The target is the HTH-type transcriptional regulator immR from Bacillota.

Target sequence: MYKRIRDLREDRDLTQKNMGEILNCSQRIYSNYECGDVDIPTQILIKLAEFHNTSVDYLLDLTDDKRPYSRKRNSST

Starting antibody Fv, numbered sequentially along each chain: VH: QVQLVQSGAEVKKPGASVKVSCKAFGYILESYNIHWVRQAPGQGLEWVGWIRTSSGKTNYAQKFQGRVTMTRDTSISTAYMELSRLRSDDTAVYYCARRDNDDPGFAIWGQGTMVTVSS VL: DIQMTQSPSSVSASVGDRVTIACRASESIIFLLNWYQQRPGKAPQLLIYAASDLQSGVPSRFSGSGSGTDFTLTINSLQPEDFATYYCQQSFRHPWTFGGGTKLEIK

This is the structural model for those sequences.
Amino acid sequence: MYKRIRDLREDRDLTQKNMGEILNCSQRIYSNYECGDVDIPTQILIKLAEFHNTSVDYLLDLTDDKRPYSRKRNSST
Amino acid sequence: QVQLVQSGAEVKKPGASVKVSCKAFGYILESYNIHWVRQAPGQGLEWVGWIRTSSGKTNYAQKFQGRVTMTRDTSISTAYMELSRLRSDDTAVYYCARRDNDDPGFAIWGQGTMVTVSS
Amino acid sequence: DIQMTQSPSSVSASVGDRVTIACRASESIIFLLNWYQQRPGKAPQLLIYAASDLQSGVPSRFSGSGSGTDFTLTINSLQPEDFATYYCQQSFRHPWTFGGGTKLEIK
């Protein structure tokens, strides 16, 4: 169970179906991610952190700091 | 039938507090967040905040932080919004609202509670 | 905060007319945009959620479109009961914010 991911969704008053629409996946797939029944793909974690304006570490309960980290800048060639 | 029924109109003096109730019928209060929205006479709608009725967690618009308190009593299926240090520009109709099922947006609204702040 | 700008602020129209109301967000809200109708002395009523999805019980003459920052509510063939004030609202990021409203009046 990824309680912080659930809490962030509920704080926006969104359903798991709504998250599926946002992430372009089925509601059942999203439910499996949120419950911890299936490992969350890296791309989904990135999208969740961007959507909720937080860090992947916060989503995974590895820190209590909700603030996002500075994002990597685009490199010039 | 799902319904939100609010307490009656209030008249208050500046500096007082008001506590508006919102009683849920036809569903379990804990199943949906309750949002509070206000509307000053002749003006638009302004979101005040929400309470997660299952846990009591709250989120307030910054404008109201420090003056608003949202609570609930699940044993009587009722949510509350209390606004302190009232000013004349707090005169408004205060609504409670929730979404319906999986659909975003506030499909269910209370009837509104007029709060008048005057000397 | 995400500012929601509605235009026009008021419109005068006749029964049977087609009316279009615009709503612009100050930053992308993807599709998390809702529309409400408010008749005088009544609570708002949800018309459209998620930009384009019609709320149950709302007549099909109402439609919504748009994504990102630009959204439109269209009312086809106005009826007498449609003379009211209309609000857009974003539910993308706290604080949730409403547009300033569009008052639709009988000509």

The structures and binding effects described here, however plausible, are computed rather than measured.

## Variant 1

Our model suggests that heavy H35N/light W96D severely hinders recognition of the target. In the starting parent sequence, heavy His35 hydrogen-bonds to target Asp13 and light Trp96 lies against target Arg12. The variant has no reliable binding mode, perhaps because Asn reaches less far than His and Asp lacks the broad aromatic face of Trp.

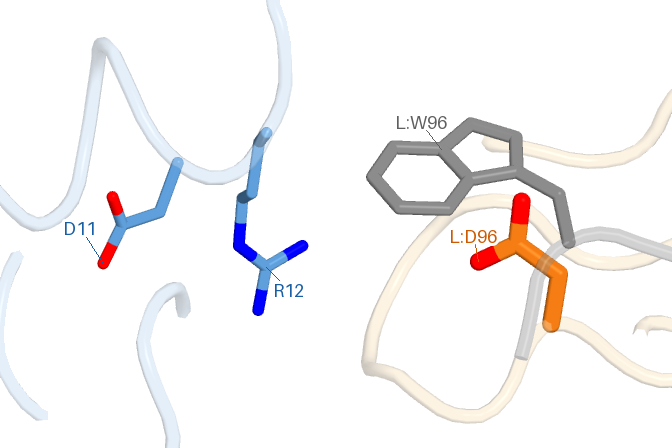
Light W96D beside target Asp11 and Arg12, with the old side chain gray, the new one orange and target residues blue. The close-ups each come from a single predicted structure, whose polar contacts are dashed; the text counts only contacts that most of the models share.

## Variant 2

The predicted effect of heavy L29F/light F92Y is improved target engagement, and this variant becomes the parent sequence. Light Tyr92, still aromatic, keeps the backbone hydrogen bond to target Arg12 and the packing against target Phe51. Heavy residue 29 makes no stable target contact in either form.

Elsewhere, heavy His35 and light His94 gain packing against target Asp13 and Asp11, respectively, while heavy Asp102 loses it at target Thr15. The benefit may therefore be indirect.

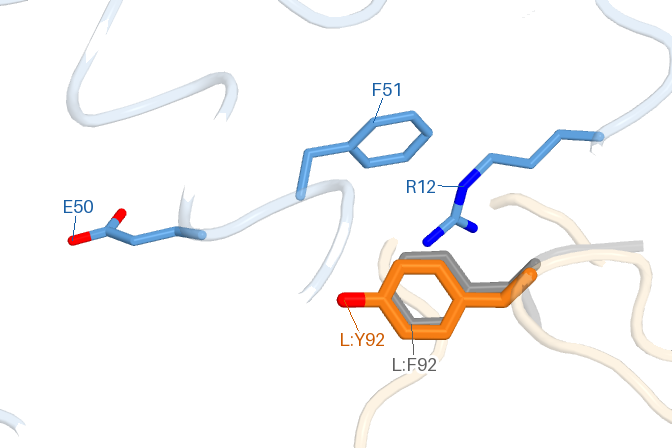
Light F92Y with target Arg12, Glu50 and Phe51.

## Variant 3

Bearing heavy W50N/light H94R, the binder is predicted to bind less strongly. Heavy Trp50 covers target Asp11 and hydrogen-bonds to its backbone, whereas the smaller Asn only grazes it. Light Arg94 keeps the hydrogen bond that His makes to that backbone, but loses the packing and brings a positive charge near target Lys66. New packing by heavy Lys57 and Asp102 apparently does not compensate.

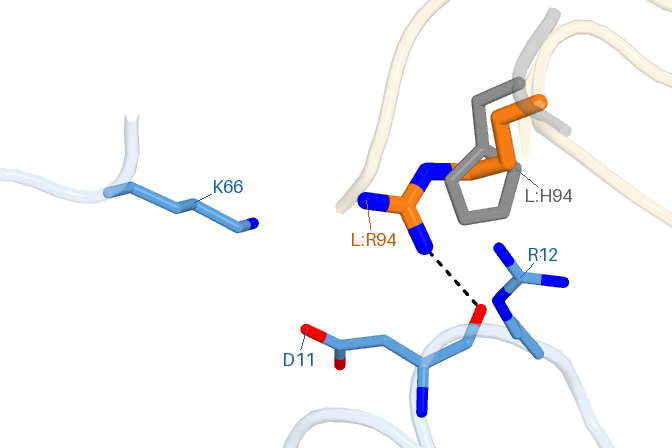
Light H94R with target Asp11, Arg12 and Lys66.

## Variant 4

When heavy D103P/light L32P is introduced into the parent sequence, modelled binding declines sharply. Light Leu32 ordinarily rests against target Phe51, while heavy Asp103 only brushes target Lys17 and Asn18. No credible complex emerges for the variant. Proline restricts the backbone and removes an amide hydrogen, so either loop could be distorted.

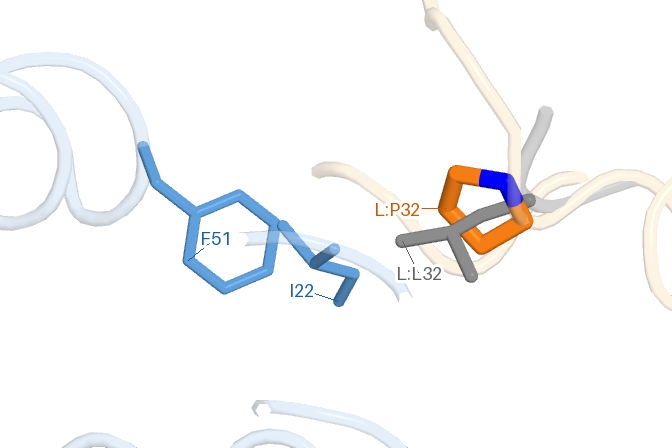
Light L32P, overlaid on the parent pose, with target Ile22 and Phe51.

## Variant 5

Against the parent sequence, the heavy N33S/P104S variant loses heavily on predicted affinity. Heavy Asn33 hydrogen-bonds to target Asp13 and the backbone of target Glu10, while heavy Pro104 has marginal contact with target Asn18. Serine may be too short to replace Asn33, but the variant cannot be placed reliably enough to tell.

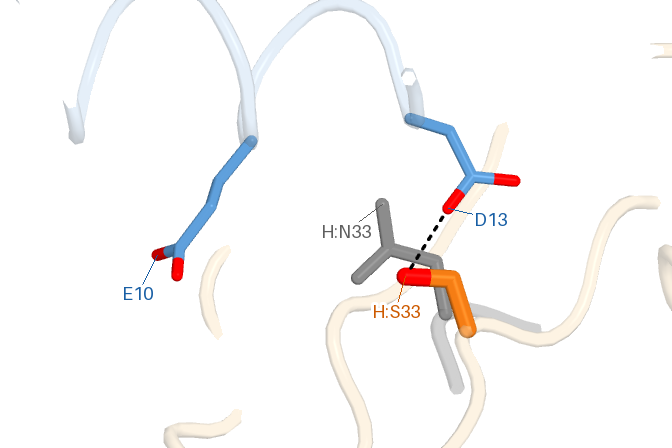
Heavy N33S with target Glu10 and Asp13.

## Variant 6

All told, the heavy N33E/R99H variant is expected to bind far more weakly. In the parent sequence, heavy Arg99 lies against target Asp13 and forms a salt bridge with it. Histidine is shorter and mostly neutral, and heavy Glu33 would put an acid beside target Glu10 and Asp13. Both changes plausibly spoil charge pairing, although the variant's pose is uncertain.

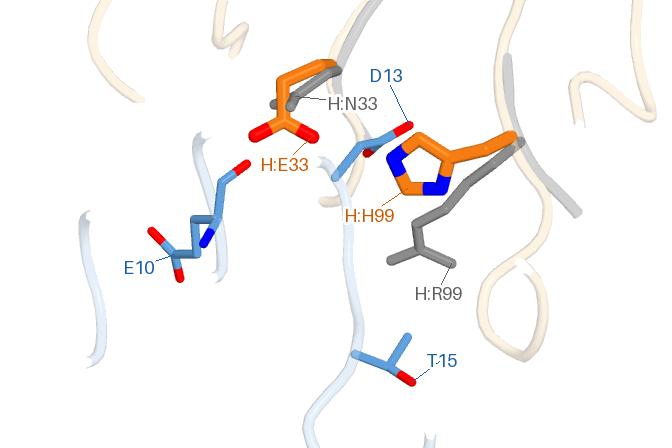
Heavy N33E/R99H, overlaid on the parent pose, with target Glu10, Asp13 and Thr15.

## Variant 7

Our model suggests that heavy R52A/R99S greatly impairs recognition of the target. Heavy Arg52 forms salt bridges with target Glu10 and Asp11, as heavy Arg99 does with target Asp13. Small, neutral side chains cannot supply these bridges, which probably explains why no dependable complex is found.

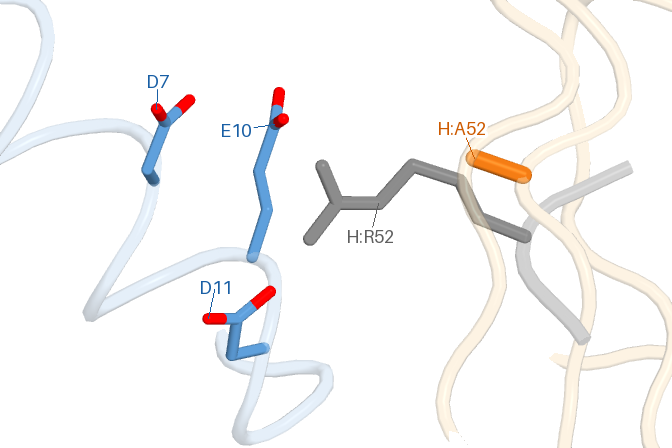
Heavy R52A with target Asp7, Glu10 and Asp11.

## Variant 8

The computed effect of heavy R99F/light L32I is much reduced target engagement, with no well-defined binding mode. Phenylalanine offers bulk but no charge for target Asp13, suggesting that size alone cannot replace heavy Arg99. The altered branching of light Ile32 could also disturb packing against target Phe51.

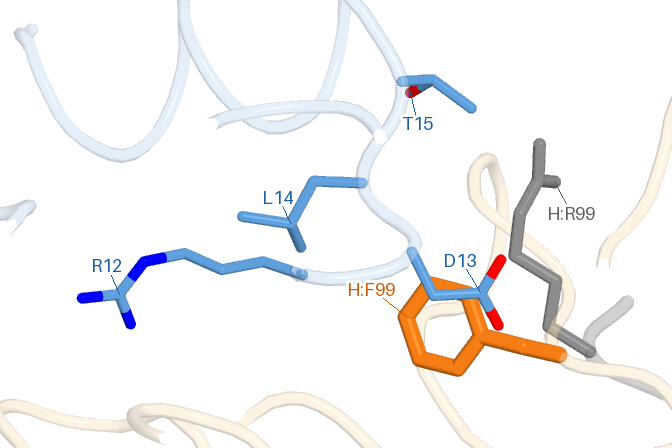
Heavy R99F, overlaid on the parent pose, with target Arg12, Asp13, Leu14 and Thr15.

## Variant 9

Bearing heavy N33L/light R93N, the binder is predicted to bind more strongly, and both mutations enter the parent sequence. Heavy Leu33 trades the hydrogen bonds to target Glu10 and Asp13 for packing against Asp13. Light residue 93 only skims target Arg12 before and after, though Asn removes a positive charge near it. Better fit, reduced repulsion or both could account for the gain.

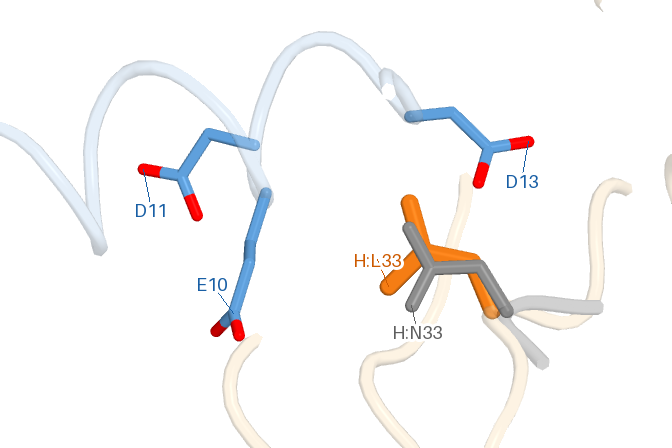
Heavy N33L with target Glu10, Asp11 and Asp13.

## Variant 10

When heavy L33N/light I30L is introduced, predicted binding declines. Heavy Asn33 regains its hydrogen bond to the target Glu10 backbone but gives up packing against target Asp13. Light residue 30 shifts from target Ile22 to Phe51. Heavy Arg52 adds a salt bridge to target Asp7 and packing against Glu10, so the lost contacts seem to matter more than those gained.

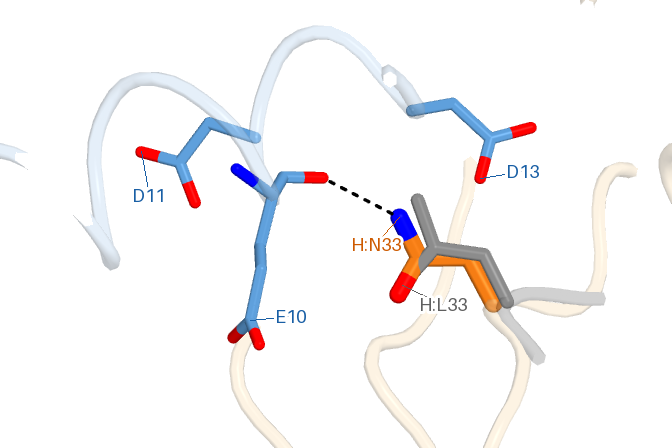
Heavy L33N with target Glu10, Asp11 and Asp13.

## Variant 11

Against the parent sequence, the heavy N101E/P104S variant wins on predicted affinity and is carried forward. Heavy residue 101 remains in glancing contact with target Thr15. Heavy Ser104 brushes target Asp13 and Leu14 as well as Asn18, and heavy Arg99 loses a hydrogen bond to the target Asp13 backbone.

These contacts do not explain the gain. Because P104S is tolerated here, N33S is the likelier cause of the loss in variant 5, although the backgrounds differ.

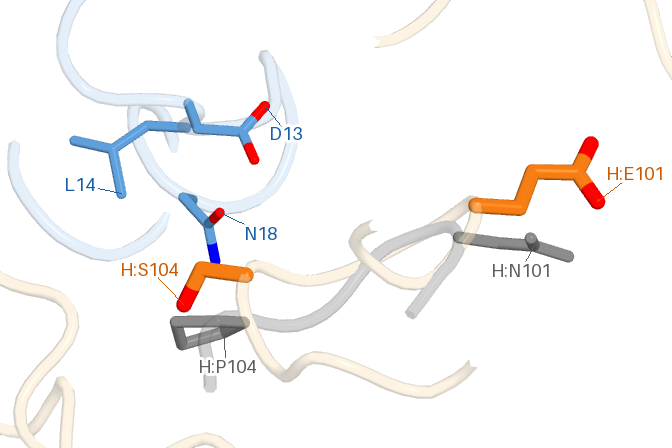
Heavy N101E/P104S with target Asp13, Leu14 and Asn18.

## Variant 12

All told, the heavy S31D/T53P variant is expected to bind about as well as the parent sequence, which is retained. Neither position contacts the target consistently before or after mutation, which may be why a new charge and a proline are accommodated.

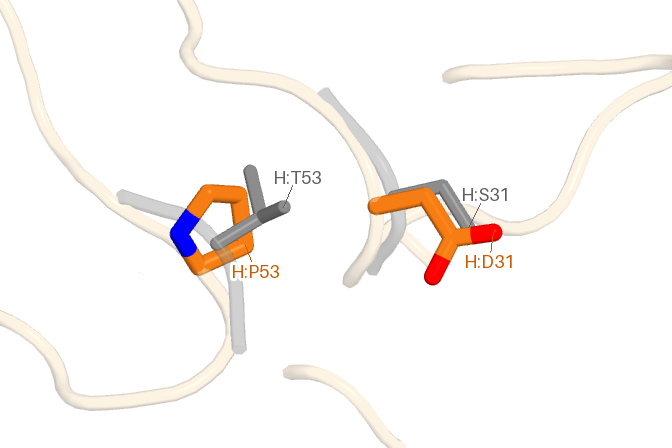
Heavy S31D/T53P, with no target residue close enough to draw.

## Variant 13

Our model suggests that heavy I28T/F106L hinders recognition of the target. Heavy residue 28 has no lasting target contact in either form, and heavy Leu106 loses the slight contact of Phe with target Asp13. Among other shifts, heavy His35 stops packing against target Asp13 and light Trp96 moves from target Arg12 to Asp13. Heavy Phe106 may thus help to position the side chains that meet the target.

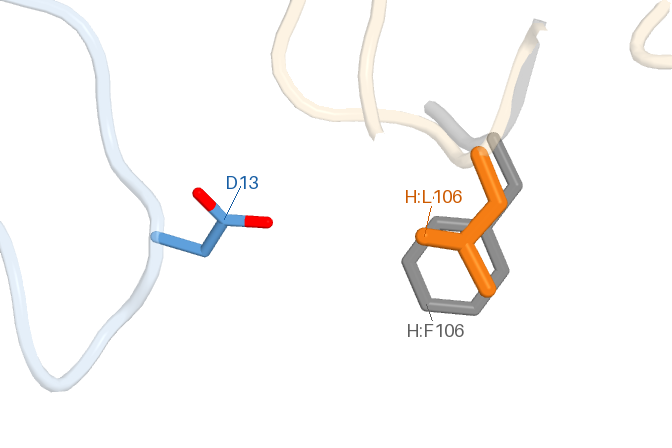
Heavy F106L with target Asp13.

## Variant 14

With heavy R99H/light L32Y, predicted target engagement falls far below that of the parent sequence. Histidine is unlikely to preserve the heavy Arg99 salt bridge to target Asp13, and tyrosine may crowd the space where light Leu32 now meets target Leu14. No trustworthy pose is available to check either explanation.

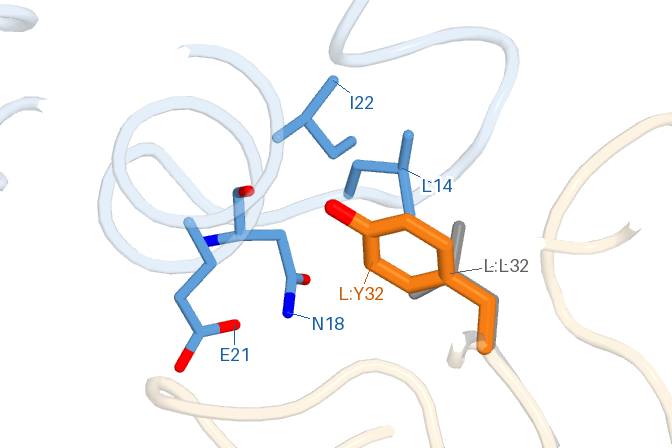
Light L32Y, overlaid on the parent pose, with target Leu14, Asn18, Glu21 and Ile22.

## Variant 15

Bearing heavy L33R/light I30L, the binder is predicted to bind much less strongly. The mutations replace residues that pack against target Asp13 and Ile22, respectively, and leave no convincing complex. Although arginine complements the nearby acids, it may be too large at heavy position 33 or be repelled by heavy Arg52 and Arg99. Light I30L, also present in variant 10, may contribute.

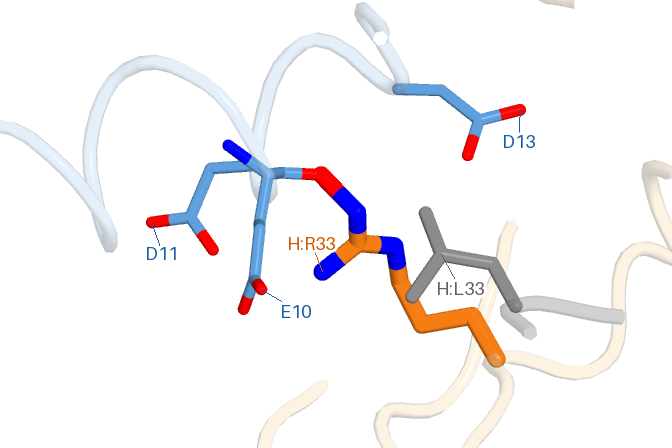
Heavy L33R with target Glu10, Asp11 and Asp13.

## Variant 16

When heavy L33N/light N93R is introduced, modelled binding declines steeply. Heavy Asn33 again exchanges packing against target Asp13 for a hydrogen bond to the target Glu10 backbone. Light Asn93 now sits against target Arg12, whereas Arg hardly meets it, possibly through charge repulsion. Light His94 gains a hydrogen bond to the target Asp11 backbone. This reversal of variant 9 supports the Leu/Asn pair without separating their contributions.

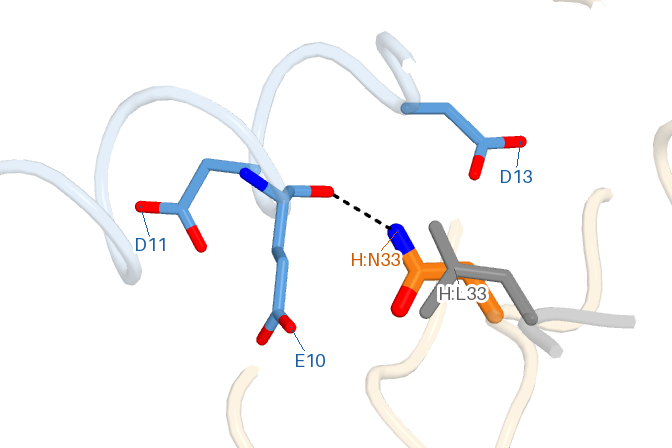
Heavy L33N alongside target Glu10, Asp11 and Asp13.

## Final design and target preferences

The best design is variant 11, which carries heavy L29F/N33L/N101E/P104S and light F92Y/R93N. It is predicted to bind far better than the starting Fv, with moderate confidence in the modelled interface.

Final sequence: VH: QVQLVQSGAEVKKPGASVKVSCKAFGYIFESYLIHWVRQAPGQGLEWVGWIRTSSGKTNYAQKFQGRVTMTRDTSISTAYMELSRLRSDDTAVYYCARRDEDDSGFAIWGQGTMVTVSS VL: DIQMTQSPSSVSASVGDRVTIACRASESIIFLLNWYQQRPGKAPQLLIYAASDLQSGVPSRFSGSGSGTDFTLTINSLQPEDFATYYCQQSYNHPWTFGGGTKLEIK

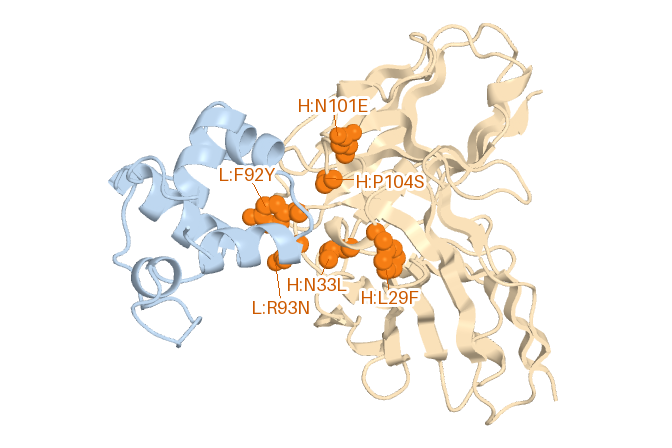
The final complex, with the target pale blue, the binder pale orange and side chains that differ from the start as orange spheres.

The predictions favor positive charge aimed at the target's acidic patch: heavy Arg99 for target Asp13, and heavy Arg52 and Lys57 for target Asp11. Heavy His35 and Trp50 add rings that both pack and hydrogen-bond there. At heavy position 33, designs with nonpolar Leu fare better than those with polar or charged alternatives.

On the light chain, the predictions favor hydrophobic and aromatic packing: Ile30 and Phe31 against target Ile22, Leu32 against target Leu14, and Tyr92 against target Phe51. Target Arg12 is met by light Trp96 and neutral light Asn93.

Because all mutations are paired, these individual preferences remain inferences. The predictions argue against replacing heavy Arg99 or light Leu32, shrinking heavy His35, Trp50 or Phe106 or light Trp96, and placing arginine at heavy position 33 or light positions 93 and 94.